The target is an HPt domain-containing protein from Spiribacter.

Target sequence: MNADDFDKEAGLACVEGDEALYEAVLTVFHQQITEEFAELPAALRDGRDAPVARQVHTLKGSAGSVGAKRLEAAASAIDRRLKADQWPLEEALIDELDAALRSAAESLRPMI

Starting nanobody, numbered sequentially along the chain: EVQLVESGGGLVQAGGSLRLSCVASGIDSRLEVMAWYRQPPGNERDWVATIAPDKISYADSVKGRFTVSRDNAKNTLYLQMNSLEPEDTATYYCWDIFDNIWGQGTLVTVSS

Predicted starting complex, target first:
Amino acid sequence: MNADDFDKEAGLACVEGDEALYEAVLTVFHQQITEEFAELPAALRDGRDAPVARQVHTLKGSAGSVGAKRLEAAASAIDRRLKADQWPLEEALIDELDAALRSAAESLRPMI
Amino acid sequence: EVQLVESGGGLVQAGGSLRLSCVASGIDSRLEVMAWYRQPPGNERDWVATIAPDKISYADSVKGRFTVSRDNAKNTLYLQMNSLEPEDTATYYCWDIFDNIWGQGTLVTVSS
């Protein structure tokens, strides 16, 4: 697991330090980011709507809960823009979200 | 929009039992990674238990007395609390970790 993508100590807090439970939680998280959130960067490029904004907000929270710090920061930056009604989004923000999603998925692959 | 609603709290005598429910409402509730927390009066929120698809973990203070289960057909998480002690008095919350949604809480009071 790449330390640049994940803060394991922060993620273990949600499972009170139980490493086996954390691995089970990360398995579910990996499925979410490779399935539910995989197309989120493309959806953000197409336009803004309420479901896409909700997905960004959810991803920010989920990433924070498991300690996915890079991904959390990427989602948070976009979440702030959307809440401030700042559209269109800078391509660099969407590119970073896409990169953070891919990097997190690769970091988790050996564990699942 | 996902909401979590706890119920089943109340006044019970020491040695008694209660079953709490946490019902998820809204589109696409998953209940895949869920937790119970409790907040005793005037104190910080304490972890009680976490459930993931393949693993359940409990705080030492409740192990053997509390059991978490879920009914996916009803989108409901349960906390069966047996052998209750006055120290179990708290507001009990369920938490959907990946959606980062908390319920409003249900008060359990255990009298001597």

All structures and changes in binding described here are computed predictions, and none has been confirmed by measurement.

## Mutant 1: Val33→Ala and Phe98→Ser

The starting nanobody is the first reference. Its Val33, in CDR1, rests against target Val25 and Val28, while Phe98, in CDR3, contacts both valines plus Phe29, Gln32, Ser62 and Val66 on the target's helices.

The mutant is predicted to bind more weakly and cannot be placed reliably on the target. Both mutations remove nonpolar surface from a largely hydrophobic patch, a likely cost, although their effects cannot be separated.

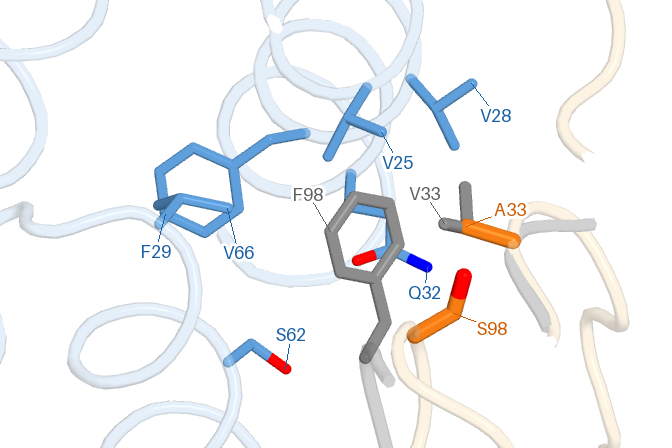
Phe98→Ser and Val33→Ala are overlaid on the reference pose, with old side chains gray, new ones orange and target residues, including Val25, Val28 and Phe29, blue. Dashes in these pictures mark polar contacts in a single prediction; some don't hold up in repeat predictions, and the text doesn't count them.

## Mutant 2: Arg30→Tyr and Phe98→Asn

Arg30 in CDR1 forms a salt bridge with target Glu36. It becomes an uncharged aromatic residue, while binder Phe98 becomes a small amide.

Predicted affinity falls, and the model yields no dependable complex. Losing the ion pair could be responsible, as could placing a polar group among hydrophobic side chains.

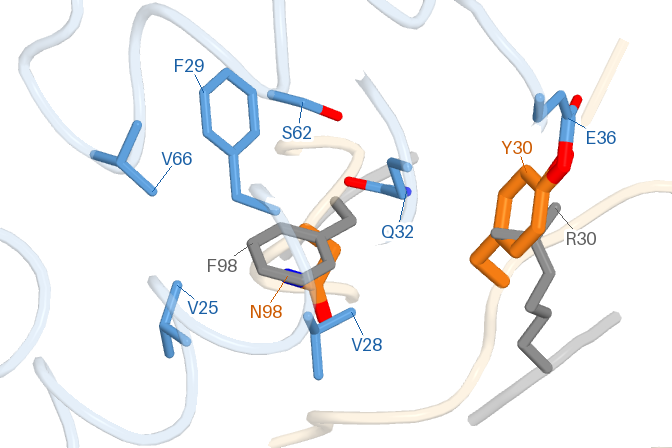
Phe98→Asn and Arg30→Tyr are shown with target residues including Val25, Phe29 and Glu36.

## Mutant 3: Phe98→Gly

This single mutation deletes the binder ring that lies against target Val25, Val28 and Phe29.

It is predicted to be deleterious, and the binding geometry becomes uncertain. Position 98 appears to need a side chain: glycine presumably leaves the patch unfilled and may also loosen CDR3.

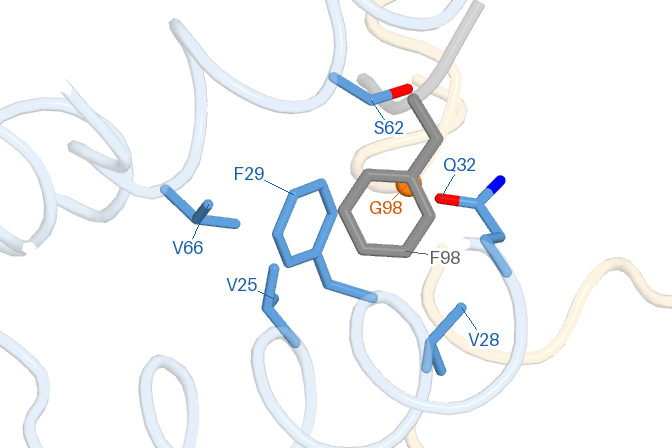
Phe98→Gly is shown with target Val25, Val28, Phe29, Gln32, Ser62 and Val66.

## Mutant 4: Lys55→Arg and Ser57→Asp

In CDR2, Lys55 lies against target Ala20 and Leu21, and Ser57 forms a hydrogen bond with Asp18 in a target loop.

The pair is predicted to weaken binding, with no well-defined complex. Repulsion between the new aspartate and target Asp18 is a plausible cause, though the arginine may contribute.

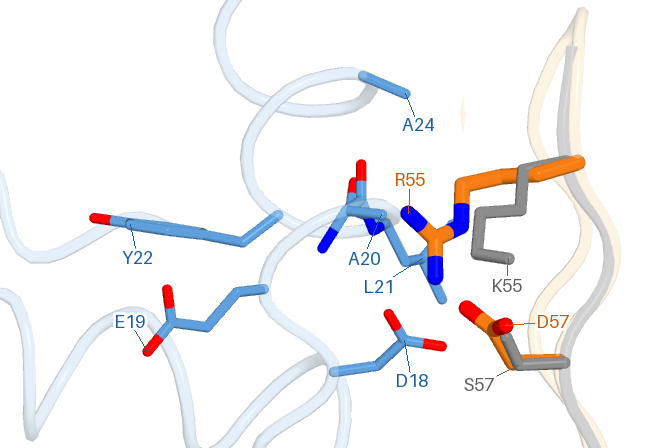
Lys55→Arg and Ser57→Asp are overlaid on the reference pose near target Asp18, Ala20 and Leu21.

## Mutant 5: Pro53→Phe and Phe98→Trp

Pro53 in CDR2 touches target Val28, part of the patch covered by binder Phe98. Both side chains are enlarged.

This mutant is predicted to bind more weakly, and its placement is unresolved. Tryptophan may be too large for the site, or phenylalanine may crowd CDR2.

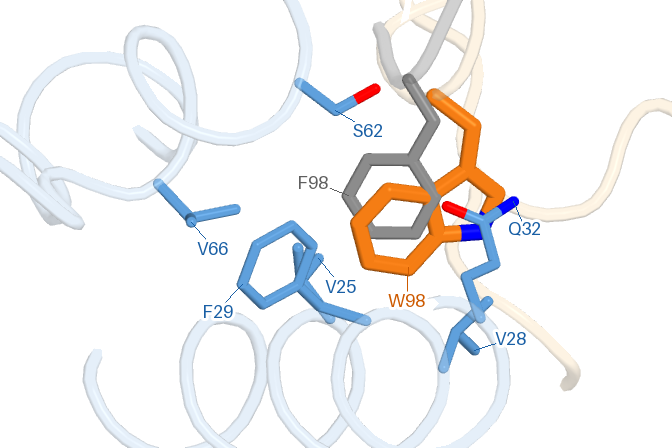
Phe98→Trp is overlaid on the reference pose near target Val25, Val28 and Phe29.

## Mutant 6: Ala52→Gly

Ala52 in CDR2 only grazes target Leu21, Ala24 and Val25. Glycine removes its methyl group.

Predicted affinity falls, and no reliable arrangement emerges. Such light contacts hardly explain the result, but the methyl may fill a small gap or help restrain the backbone.

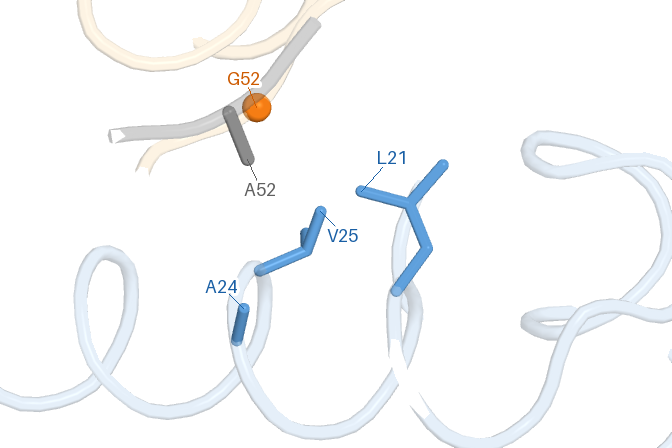
Ala52→Gly is shown with target Leu21, Ala24 and Val25.

## Mutant 7: Ala52→Pro and Asp99→Asn

Binder Ala52, beside target Leu21, Ala24 and Val25, now becomes proline. Asp99 in CDR3, which brushes target Thr58, loses its charge.

The combination is predicted to be deleterious, leaving the interface undefined. Proline may impose an unsuitable backbone shape on CDR2, although it is not tested alone.

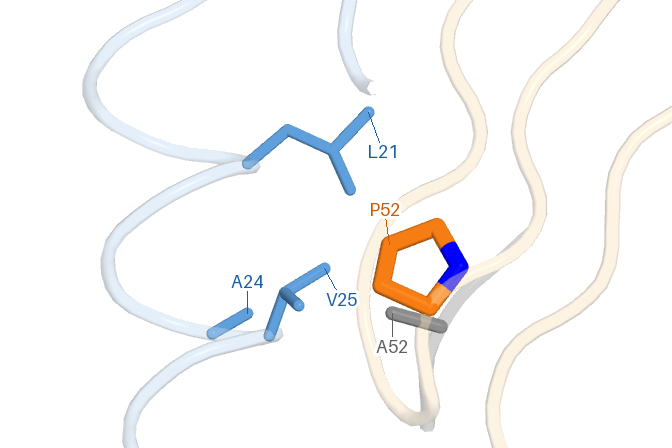
Ala52→Pro is overlaid on the reference pose beside target Leu21, Ala24 and Val25.

## Mutant 8: Lys55→Thr and Phe98→Ala

Two binder side chains are shortened: Lys55, which meets target Ala20 and Leu21, and Phe98, which covers the patch around target Phe29.

The mutations are predicted to weaken binding, so the starting nanobody remains the reference. The new contacts cannot be assigned, but lost nonpolar packing at either site is a reasonable explanation.

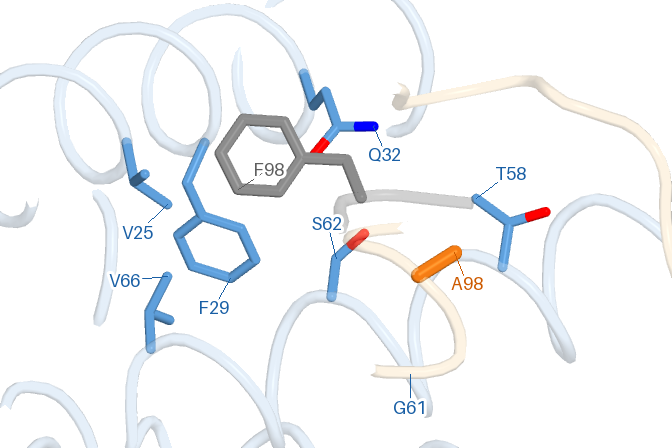
Phe98→Ala is shown with target residues including Val25, Phe29, Gln32 and Ser62.

## Mutant 9: Phe98→Leu

A branched aliphatic side chain replaces the binder ring that contacts target Val25, Val28, Phe29, Gln32, Ser62 and Val66.

The mutant is predicted to bind much more tightly and becomes the reference. Leu98 keeps all these partners except Val66 and adds a backbone hydrogen bond to target Ser62, while binder Ile97 gains contact with target Cys14. Leucine probably preserves hydrophobic burial while letting CDR3 settle more closely. Set beside the glycine mutant, this suggests a site suited to intermediate bulk.

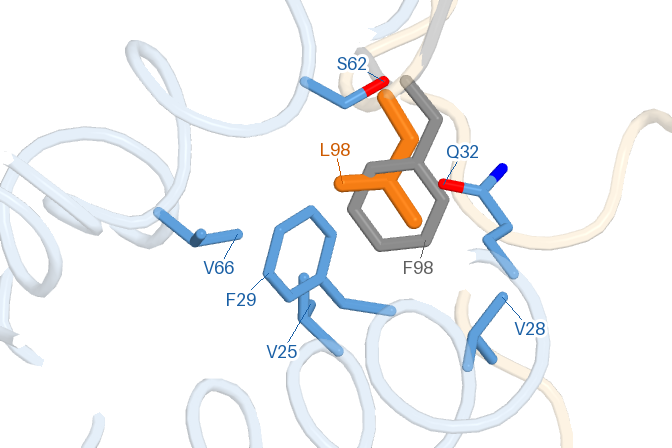
Phe98→Leu is shown with target Val25, Val28, Phe29, Gln32, Ser62 and Val66.

## Mutant 10: Pro53→Ala and Asp99→Arg

In the new reference, binder Pro53 touches target Val28, and binder Asp99 makes only glancing contact with target Thr58 and Ser62.

Predicted affinity rises, and both mutations are carried forward. Ala53 has no persistent target contact. Arg99 forms a salt bridge with target Glu36, while binder Arg30 loses its own. The glutamate may be better reached from CDR3, although a benefit from removing the proline cannot be excluded.

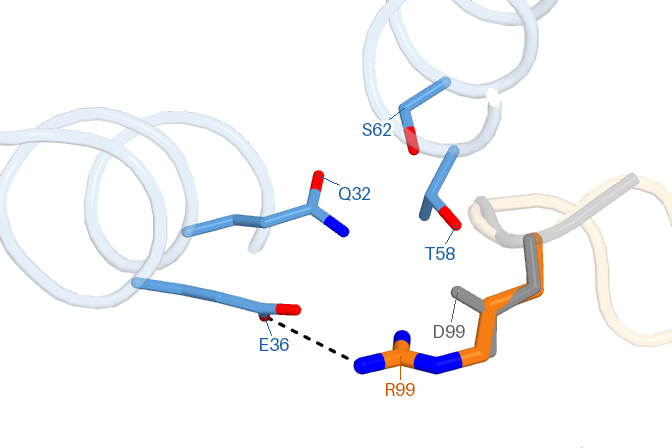
Asp99→Arg is shown with target Gln32, Glu36, Thr58 and Ser62.

## Mutant 11: Ile97→Val

Ile97 in CDR3 contacts target Cys14 and makes a backbone hydrogen bond to target Ser65. Valine is one carbon smaller.

The mutation is predicted to be deleterious. Val97 retains both interactions, but binder Leu98 loses contact with target Val25, and the bridge from binder Arg99 to target Glu36 disappears. A small change apparently shifts its neighbours in the loop.

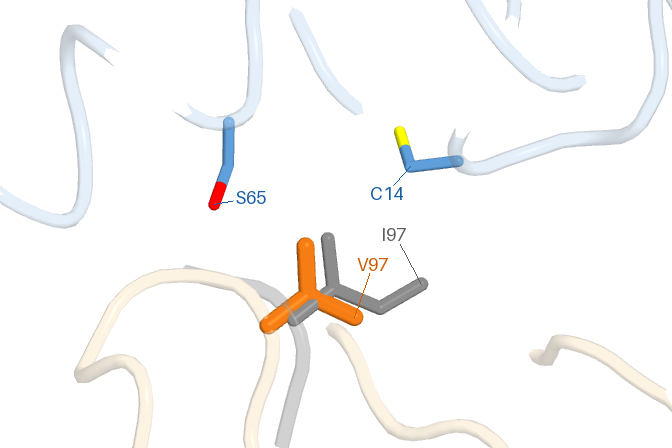
Ile97→Val is shown with target Cys14 and Ser65.

## Mutant 12: Trp95→Gln and Leu98→Ile

In CDR3, Trp95 skims target Cys14 and Ser65. Leu98 lies against target Val25, Val28 and Phe29, with its backbone hydrogen bond to Ser62.

Together the mutations are predicted to weaken binding. Gln95 makes no lasting contact. Ile98 touches target Val25, Val28, Phe29, Ser62 and Val66, but its backbone bond moves to Ser65, and binder Ser57 loses its bond to target Asp18. Either isoleucine's branching near the backbone or the missing tryptophan may reposition the nanobody.

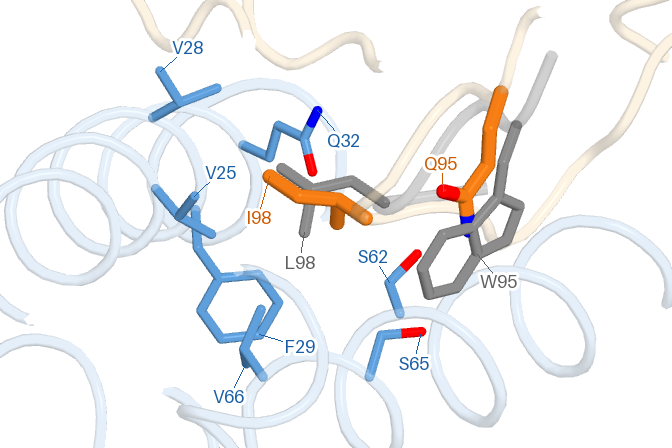
Leu98→Ile and Trp95→Gln are shown with target residues including Phe29, Ser62, Ser65 and Val66.

## Mutant 13: Glu32→Leu and Lys55→Tyr

Two charged binder residues are replaced: Glu32 in CDR1, which rests on target Val28, and Lys55 in CDR2, which touches target Ala20.

This mutant is predicted to bind more tightly and becomes the reference. Tyr55 spreads across target Ala20, Leu21 and Ala24, whereas Leu32 scarcely reaches Val28. Binder Arg99 gains contact with target Thr58. Framework Tyr37 and Trp47 lose their interactions with target Glu16, as does binder Ile97 with target Cys14. An aromatic ring plausibly suits the small nonpolar residues of this helix, but neither mutation is isolated.

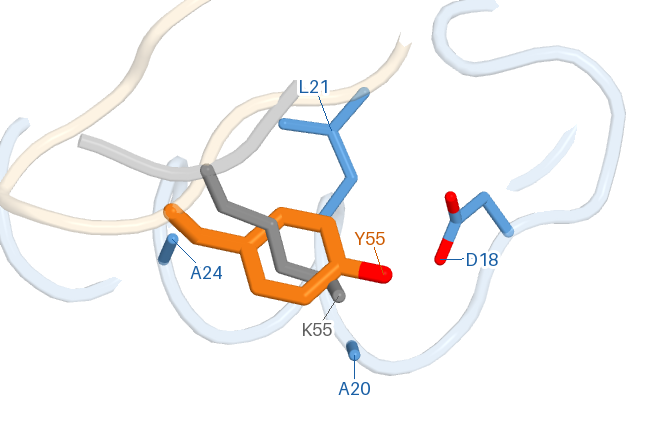
Lys55→Tyr is shown with target Asp18, Ala20, Leu21 and Ala24.

## Mutant 14: Val33→Ile and Tyr55→Phe

Binder Val33, against target Val25 and Val28, gains a carbon. Binder Tyr55, over target Ala20, Leu21 and Ala24, loses its hydroxyl.

Predicted affinity falls sharply, and the complex cannot be modelled with confidence. Isoleucine may overfill a snug site, or the hydroxyl may matter in a way the contacts do not reveal.

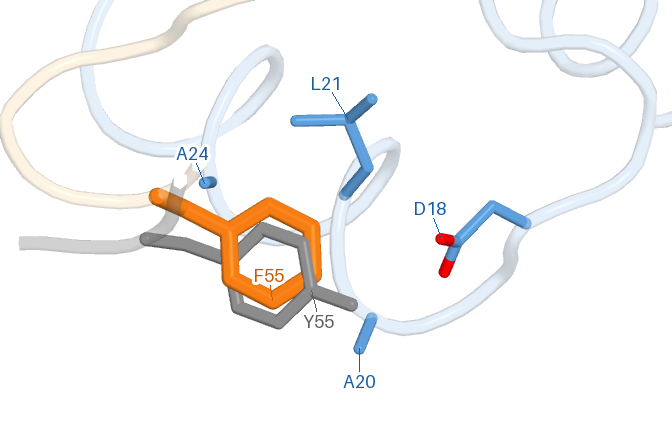
Tyr55→Phe is shown with target Asp18, Ala20, Leu21 and Ala24.

## Mutant 15: Met34→Val and Ile97→Phe

In the current reference, neither Met34 in CDR1 nor Ile97 in CDR3 touches the target consistently.

The pair is predicted to strengthen binding, and both mutations are kept. Phe97 reaches target Val15, Val25 and Ser65, while Val34 still lacks a stable contact. The ring probably spans a gap to nonpolar surface, though Val34 could help indirectly through the nanobody's fold.

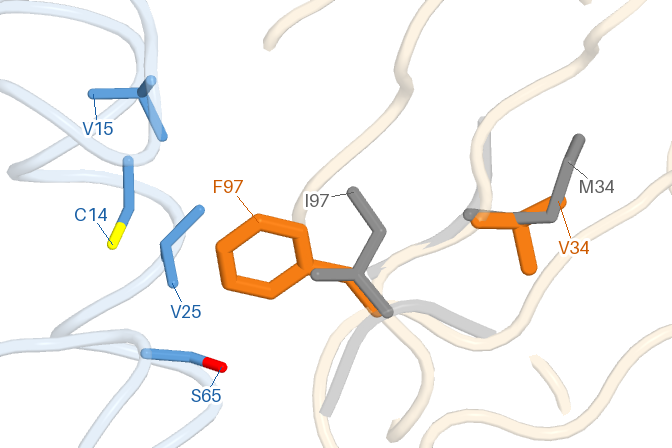
Ile97→Phe and Met34→Val are shown with target Cys14, Val15, Val25 and Ser65.

## Mutant 16: Ala52→Trp

Binder Ala52 now sits against target Ala24 and Val25. Its methyl group is exchanged for the largest aromatic side chain.

The mutant is predicted to bind far more weakly, with no trustworthy placement. Tryptophan probably cannot fit where CDR2 approaches the helix so closely. Since glycine is also unfavorable, the space seems matched to a methyl group.

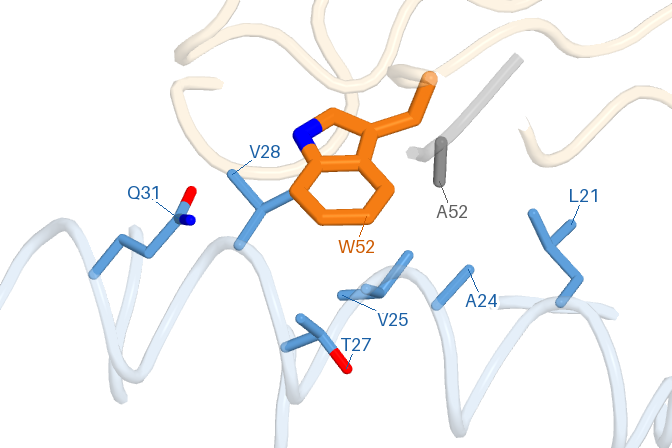
Ala52→Trp is shown with target residues including Leu21, Ala24, Val25 and Val28.

## Mutant 17: Ala52→Tyr and Leu98→Val

Binder Ala52, facing target Ala24 and Val25, again becomes aromatic. Binder Leu98, which contacts target Phe29, Gln32 and Ser62, is shortened.

The combination is predicted to be strongly deleterious, and its contacts are unresolved. Crowding at position 52 would agree with the tryptophan result, and valine may also underfill the leucine site.

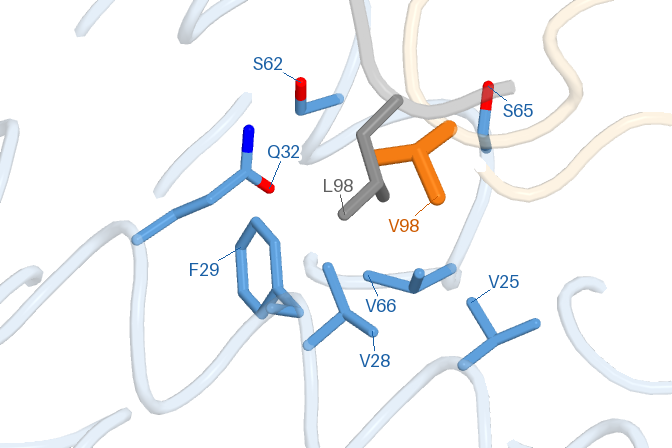
Leu98→Val is shown with target residues including Phe29, Gln32 and Ser62.

## The resulting design

Mutant 15 is the best design overall and is predicted to bind much more tightly than the starting nanobody. It carries Glu32→Leu, Met34→Val, Pro53→Ala, Lys55→Tyr, Ile97→Phe, Phe98→Leu and Asp99→Arg.

Final sequence: EVQLVESGGGLVQAGGSLRLSCVASGIDSRLLVVAWYRQPPGNERDWVATIAADYISYADSVKGRFTVSRDNAKNTLYLQMNSLEPEDTATYYCWDFLRNIWGQGTLVTVSS

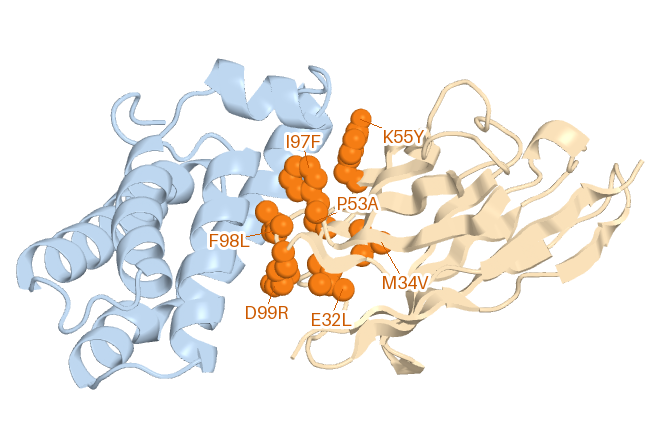
The final complex shows the target in pale blue and the binder in pale orange, with side chains that differ from the start as orange spheres.

The predictions favor closely fitted hydrophobic side chains on the target's helices, flanked by polar anchors. The clearest preference is leucine at binder position 98, against target Phe29, Gln32 and Ser62, with a backbone hydrogen bond to Ser62. Three further choices are supported by paired mutations: phenylalanine at 97 for target Val15, Val25 and Ser65, arginine at 99 for target Glu36, and tyrosine at 55 for target Ala20, Leu21 and Ala24.

The predictions also favor keeping binder Ala52 against target Ala24 and Val25 and, less certainly, Val33 against target Val25 and Val28 and Ser57 bonded to target Asp18. Binder Leu31 and Thr50 contact target Gln31 and Leu21, respectively, but are untested.

Single mutations argue against glycine or tryptophan at binder position 52, valine at 97 and glycine at 98. Paired mutations add caution about resizing Val33, placing an acid at 57, or putting polar, very small, very large or β-branched residues at 98.